The target is a carboxymuconolactone decarboxylase-like domain-containing protein from Nectriaceae.

Target sequence: MSQDQEFNETFKKGLAVRGEVLGEQYVTKAVESLQNEYWRPAQELITEYAWGTVWTRPGLDRKQRSLLTLAFLTAQKAYPELALHTKGALRNGLTEVEIREAILQSMIYLGVPVGIEAMRVTEKAIKEFQAENSAEASQAQSS

Starting binder sequence: PSLEQLKKNERMLKRLLRALKEVEDEGKESGNKRSARRVKAIMKNVRKILKKVQKQIAEAEAAS

Structure prediction before any mutation:
């Protein structure tokens, strides 16, 4: 990639959207990976292609995009990413109930065993997200 | 990572910060305060990483 295209508008927009959906800590890890020559092209591709290009399109809002993402990750049994995007869904304004219903809807087309594991993964991610928010609120109050 | 790689990483992080600053400034000028706030948070994280790299450079140069 030429220096004229380094951190182009799509990349900058994608990095911001990625942080808004997945949270600051995940973006920090992504930026750290830019320092690794093996990972950098993949991080640039993901940031530009997914976050800068698709997640920014009109026609579906971020809650709707999160619902689709949860269903696809459940189908792929991509449980680490399912956990991450469950926290992203909560950040985008989805409720615990809406996440449960998305997994139930997916389960009837994907099969109960994969749906049960997705229920476990998403429940754990929800509890972690709630704990993280409680810790952040307590830290901010005490400072 | 080698001192050479650390210095390459420092330069890259400085370029990223400059690019993000442009987005923050554009958001402030257009009245899009939410967009400017979003980028500012990311810039804070990048500065933290940059400081860590600069510390590693200083340590490596002191050890040589």

None of these binders was made or tested; all structures and binding effects are predictions.

## Mutant 1: R38→T

Binder R38, in helix 2, formed a salt bridge with target E20 but also lay near the positively charged target R62. With threonine in its place, the mutant was predicted to bind far better than the start and became the running best.

T38 rested against target G19 and E20. Elsewhere, binder R15 exchanged target E6 for D4 and the Q5 backbone, binder A19 gained target F7, and binder I49 lost target T28. A short, neutral side chain probably fitted this spot better and avoided repulsion from R62.

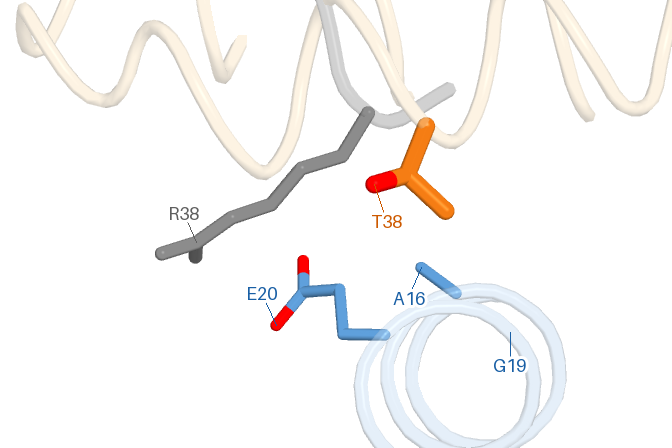
R38→T near target A16, G19 and E20, with the old side chain gray, the new one orange and target residues blue. Each close-up shows one of several predicted models, with close polar atoms joined by dashes; a bond that most other predictions lack is treated as absent in the text.

## Mutant 2: N9→L

In helix 1, binder N9 lay against target Q35. Its replacement by leucine ranked far worse than the running best. The binder could not be placed reliably on the target, so there were no contacts to explain the loss, although a polar amide may suit the neighboring glutamine better than a hydrocarbon does.

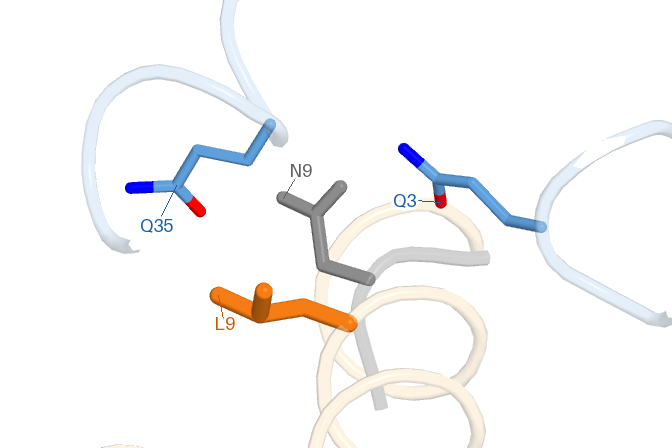
N9→L with target Q3 and Q35.

## Mutant 3: A41→I

Binder A41, in helix 2, touched target E24. Enlarging it to isoleucine left predicted binding essentially unchanged. I41 met the same glutamate, and its extra carbons found no new partner.

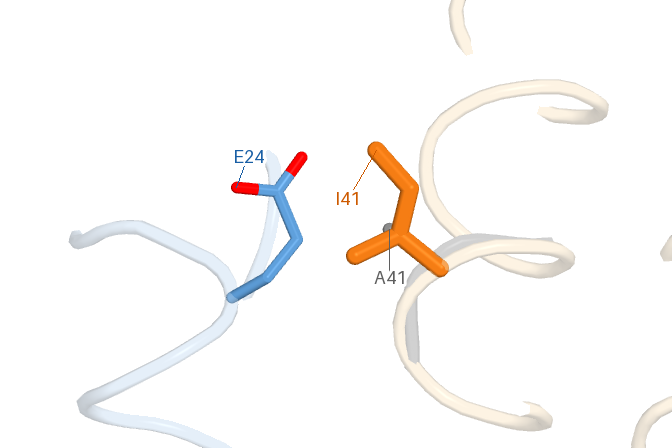
A41→I beside target E24.

## Mutant 4: Q5→R

Arginine replaced binder Q5, a helix 1 residue in contact with target E37. The mutant ranked about level with the running best. R5 kept the contact and added a salt bridge to E37, an attraction perhaps offset by the cost of taking water away from both charges.

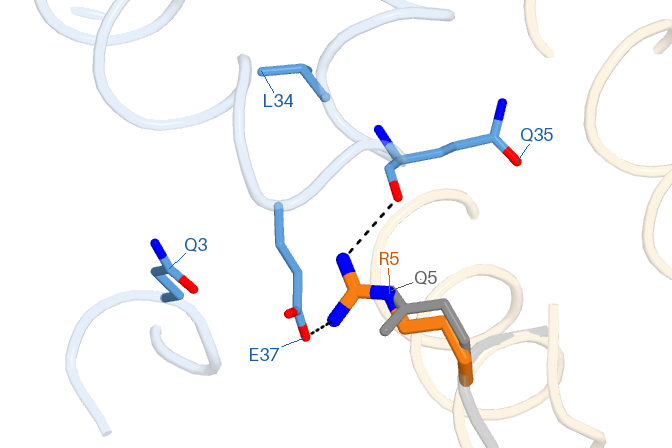
Q5→R with target Q3, L34, Q35 and E37.

## Mutant 5: M12→H

Binder M12, in helix 1, nestled against target F7, L34 and Q35. Histidine at this position reduced predicted binding.

H12 still touched F7 and L34 and formed hydrogen bonds to target Q35 and R40. Binder L13 gained contact with target Q35, while binder R15 lost its bond to the target Q5 backbone. The new polar contacts apparently could not make up for losing a flexible, nonpolar side chain beside two hydrophobic residues.

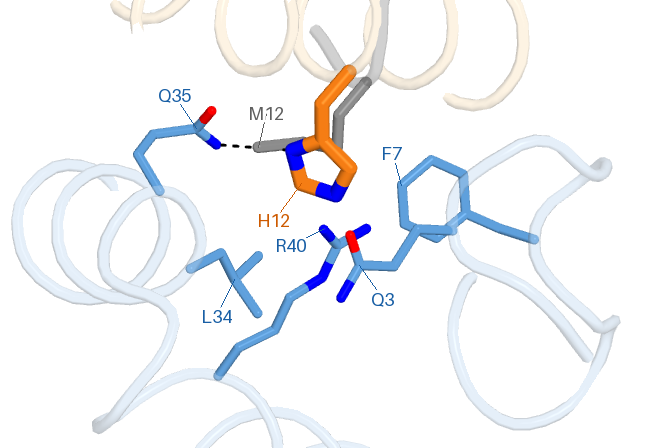
M12→H among target F7, L34, Q35 and R40.

## Mutant 6: E22→Q

Binder E22, in helix 1, made a salt bridge with target K12 while lying near the negative target E9. Its replacement by glutamine was predicted to bind about equally well. Q22 formed a hydrogen bond to K12, and removing the charge may have given up as much attraction as repulsion.

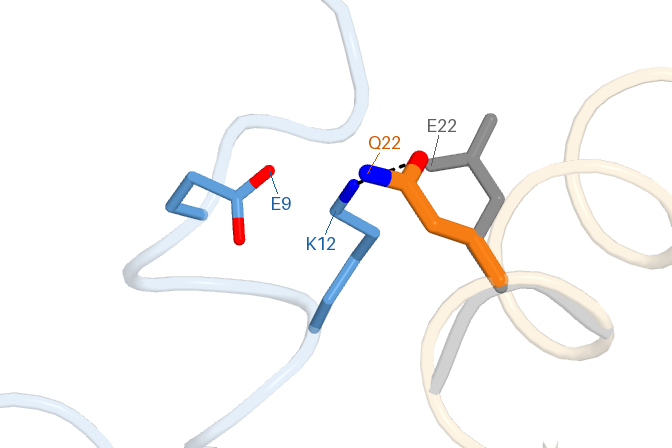
E22→Q near target E9 and K12.

## Mutant 7: A41→L

Binder A41, still resting against target E24, was next replaced by leucine. The ranking hardly moved. L41 touched E24, and binder R15 lost its hydrogen bond to the target Q5 backbone. As with isoleucine, added nonpolar bulk seemed to offer little beside a charged partner.

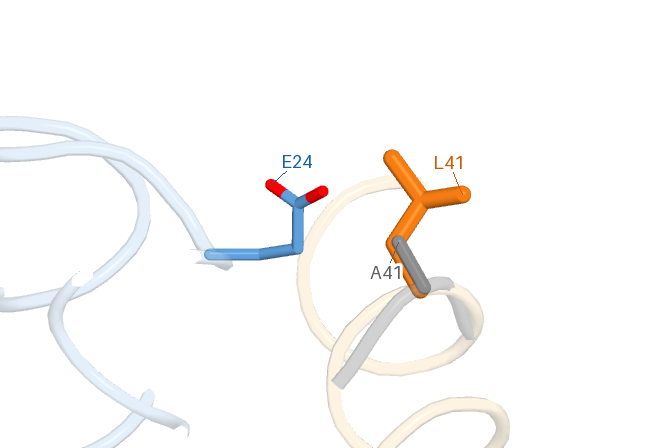
A41→L beside target E24.

## Mutant 8: L16→F

Phenylalanine replaced binder L16, which extended from helix 1 to target F7 and V31. This mutant was far inferior by the score.

F16 kept both partners and also reached target F11, L15 and L34, while binder R15 regained contact with target E6. The contacts alone did not explain the loss. The rigid ring may have crowded a hydrophobic site sized for leucine, so that touching more residues meant a poorer fit.

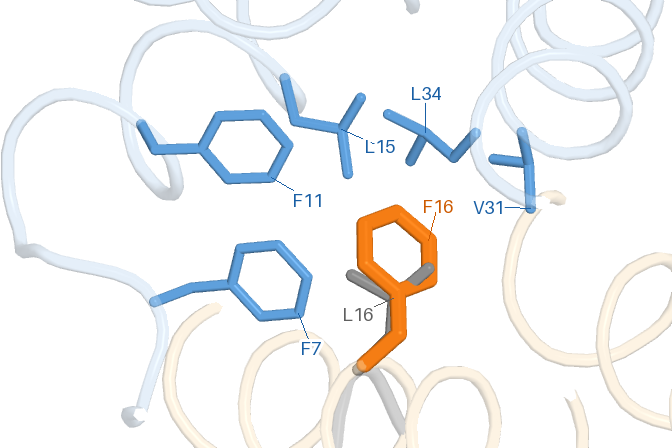
L16→F among target F7, F11, L15, V31 and L34.

## Mutant 9: R15→I

Binder R15, in helix 1, lay along target Q3, D4 and Q5, hydrogen-bonding to the backbone of both glutamines, with the positive target R40 nearby. With isoleucine there, predicted binding was about the same.

I15 touched target D4 and F7, and binder A19 lost its contact with F7. Nonpolar contact and relief from repulsion may have balanced the lost hydrogen bonds.

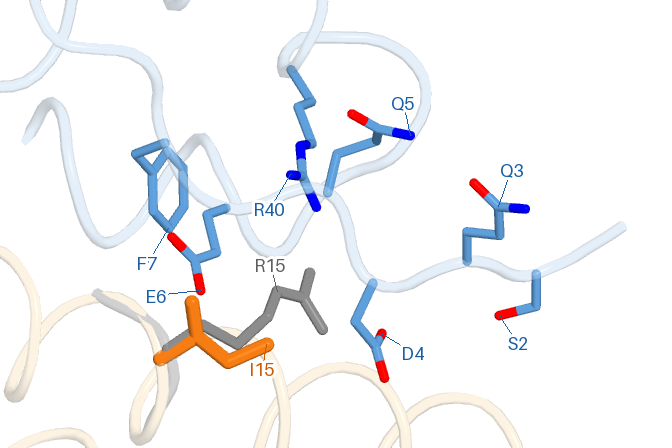
R15→I with target residues S2 through F7 and R40.

## Mutant 10: S35→R

Binder S35, in helix 2, formed a hydrogen bond to target E20. The arginine mutant ranked better and became the running best, which now carried S35→R/R38→T.

R35 lay against target A16 and E20 and made a salt bridge with the glutamate. The longer side chain and its charge pairing probably outweighed the cost of approaching target R62.

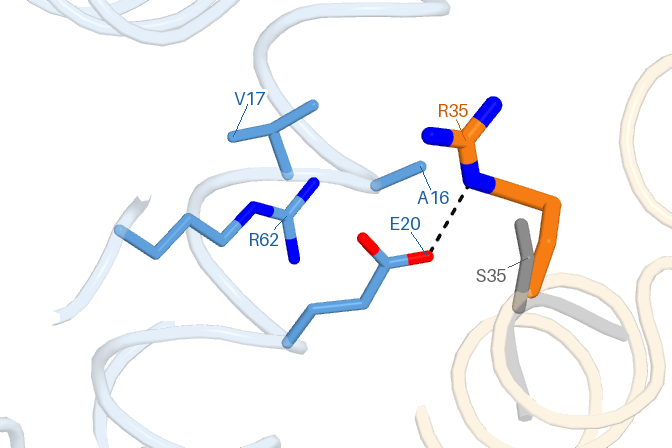
S35→R with target A16, V17, E20 and R62.

## Mutant 11: L13→H

Binder L13, in helix 1, only grazed target V31 and Q35. With histidine in its place, the mutant was predicted to bind worse than the new running best.

H13 made similarly faint contact, but binder Q5 lost target E37 and binder R15 lost target F7. Leucine may have acted indirectly, supporting the binder's fold or the position of helix 1.

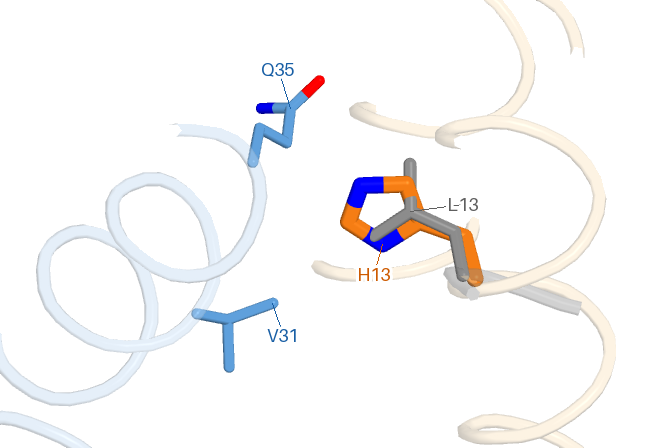
L13→H near target V31 and Q35.

## Mutant 12: R18→K

Lysine replaced binder R18, which formed a salt bridge from helix 1 to target E6. Predicted binding was effectively unchanged. K18 had no stable partner on the target, and binder A19 lost contact with target F7, suggesting that neither interaction had contributed much.

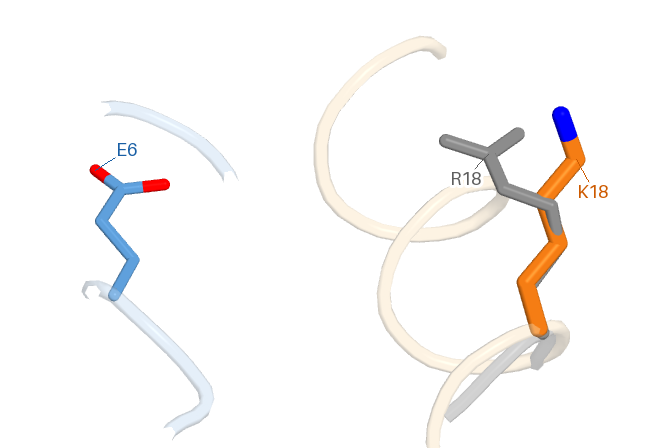
R18→K beside target E6.

## Mutant 13: V53→L

Binder V53, in helix 2, was just within reach of target Q35. The leucine mutant ranked alongside the running best. L53 also made only marginal contact, which may explain the tolerance. Hydrogen bonds appeared from binder Q5 to target E37 and from binder N9 to the target Q35 backbone, without evident benefit.

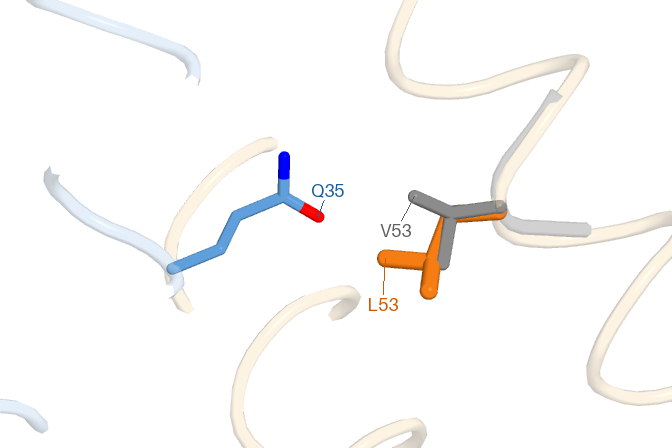
V53→L near target Q35.

## Mutant 14: R34→M

Binder R34, in helix 2, touched target E20 and hydrogen-bonded to its backbone, close to target R62. Methionine made no appreciable difference to the score. M34 kept the E20 contact without the hydrogen bond, a loss perhaps repaid by removing a positive charge near R62.

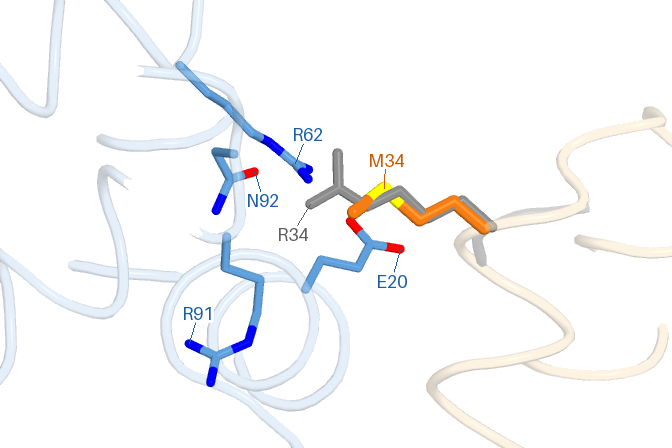
R34→M with target E20, R62, R91 and N92.

## Mutant 15: K8→R

Binder K8, in helix 1, was paired with target E37 in a salt bridge. Its replacement by arginine was predicted to bind about as well. R8 preserved the bridge, and binder Q5 and N9 gained hydrogen bonds to the target Q35 backbone. Either positive side chain appeared to serve.

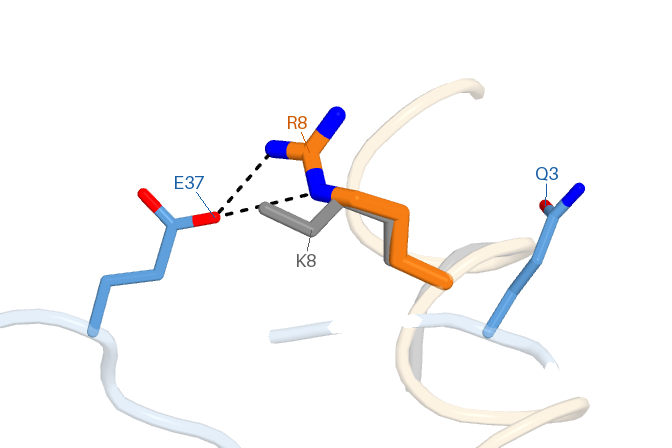
K8→R with target Q3 and E37.

## Mutant 16: R35→L

Leucine replaced binder R35, which touched target A16 and formed a salt bridge with target E20, near target R62. Predicted binding was reduced.

L35 still met A16 and E20, and its backbone hydrogen-bonded to E20, but the salt bridge was gone. Binder R15 also lost its bond to the target Q3 backbone. Because arginine outranked both serine and leucine, charge pairing probably mattered more here than bulk alone.

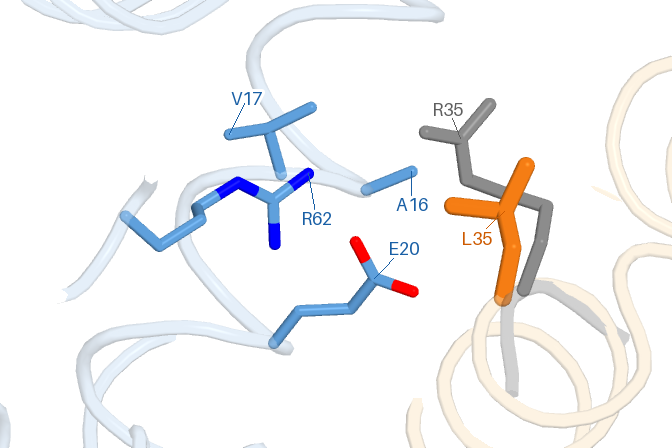
R35→L with target A16, V17, E20 and R62.

## The final design

The best design overall was mutant 10, carrying S35→R/R38→T. It was predicted to bind far better than the start, and its interface was modelled with confidence.

Final binder sequence: PSLEQLKKNERMLKRLLRALKEVEDEGKESGNKRRARTVKAIMKNVRKILKKVQKQIAEAEAAS

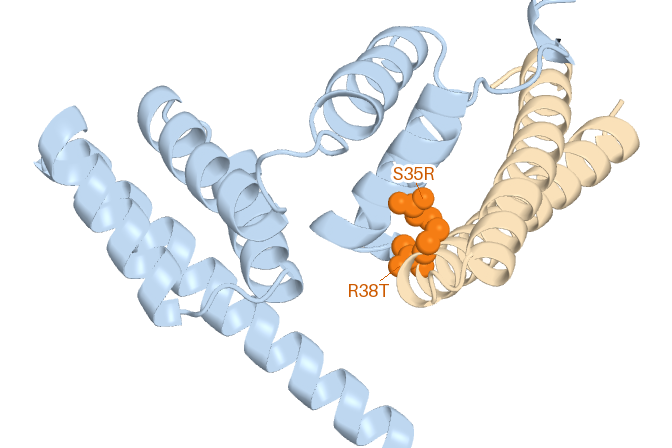
The final complex, with the target pale blue, the binder pale orange and the side chains of S35→R/R38→T as orange spheres.

## What the target wants from a binder

Around target A16, G19 and E20, the predictions favored a small, neutral threonine at binder position 38 and an arginine at position 35 to pair with E20. Placement of the charge seemed decisive: arginine reached E20 and approached target R62 from either position, yet was preferred only at 35.

Against the hydrophobic patch of target F7, V31 and L34, they favored flexible or medium-sized nonpolar side chains, namely binder M12 and L16. They also favored keeping the polar binder N9 beside target Q35, and binder L13 despite its faint contact. Binder I42, N45, V46 and I49 lined the target helix from E24 to E32, but were not varied.

The replacements to avoid, by these predictions, were leucine at binder position 9 and phenylalanine at 16 above all, followed by histidine at 12 or 13 and leucine at 35. Binder positions 5, 8, 15, 18, 22, 34, 41 and 53 tolerated the replacements tried, and gaining or losing a salt bridge or hydrogen bond among them scarcely altered predicted binding.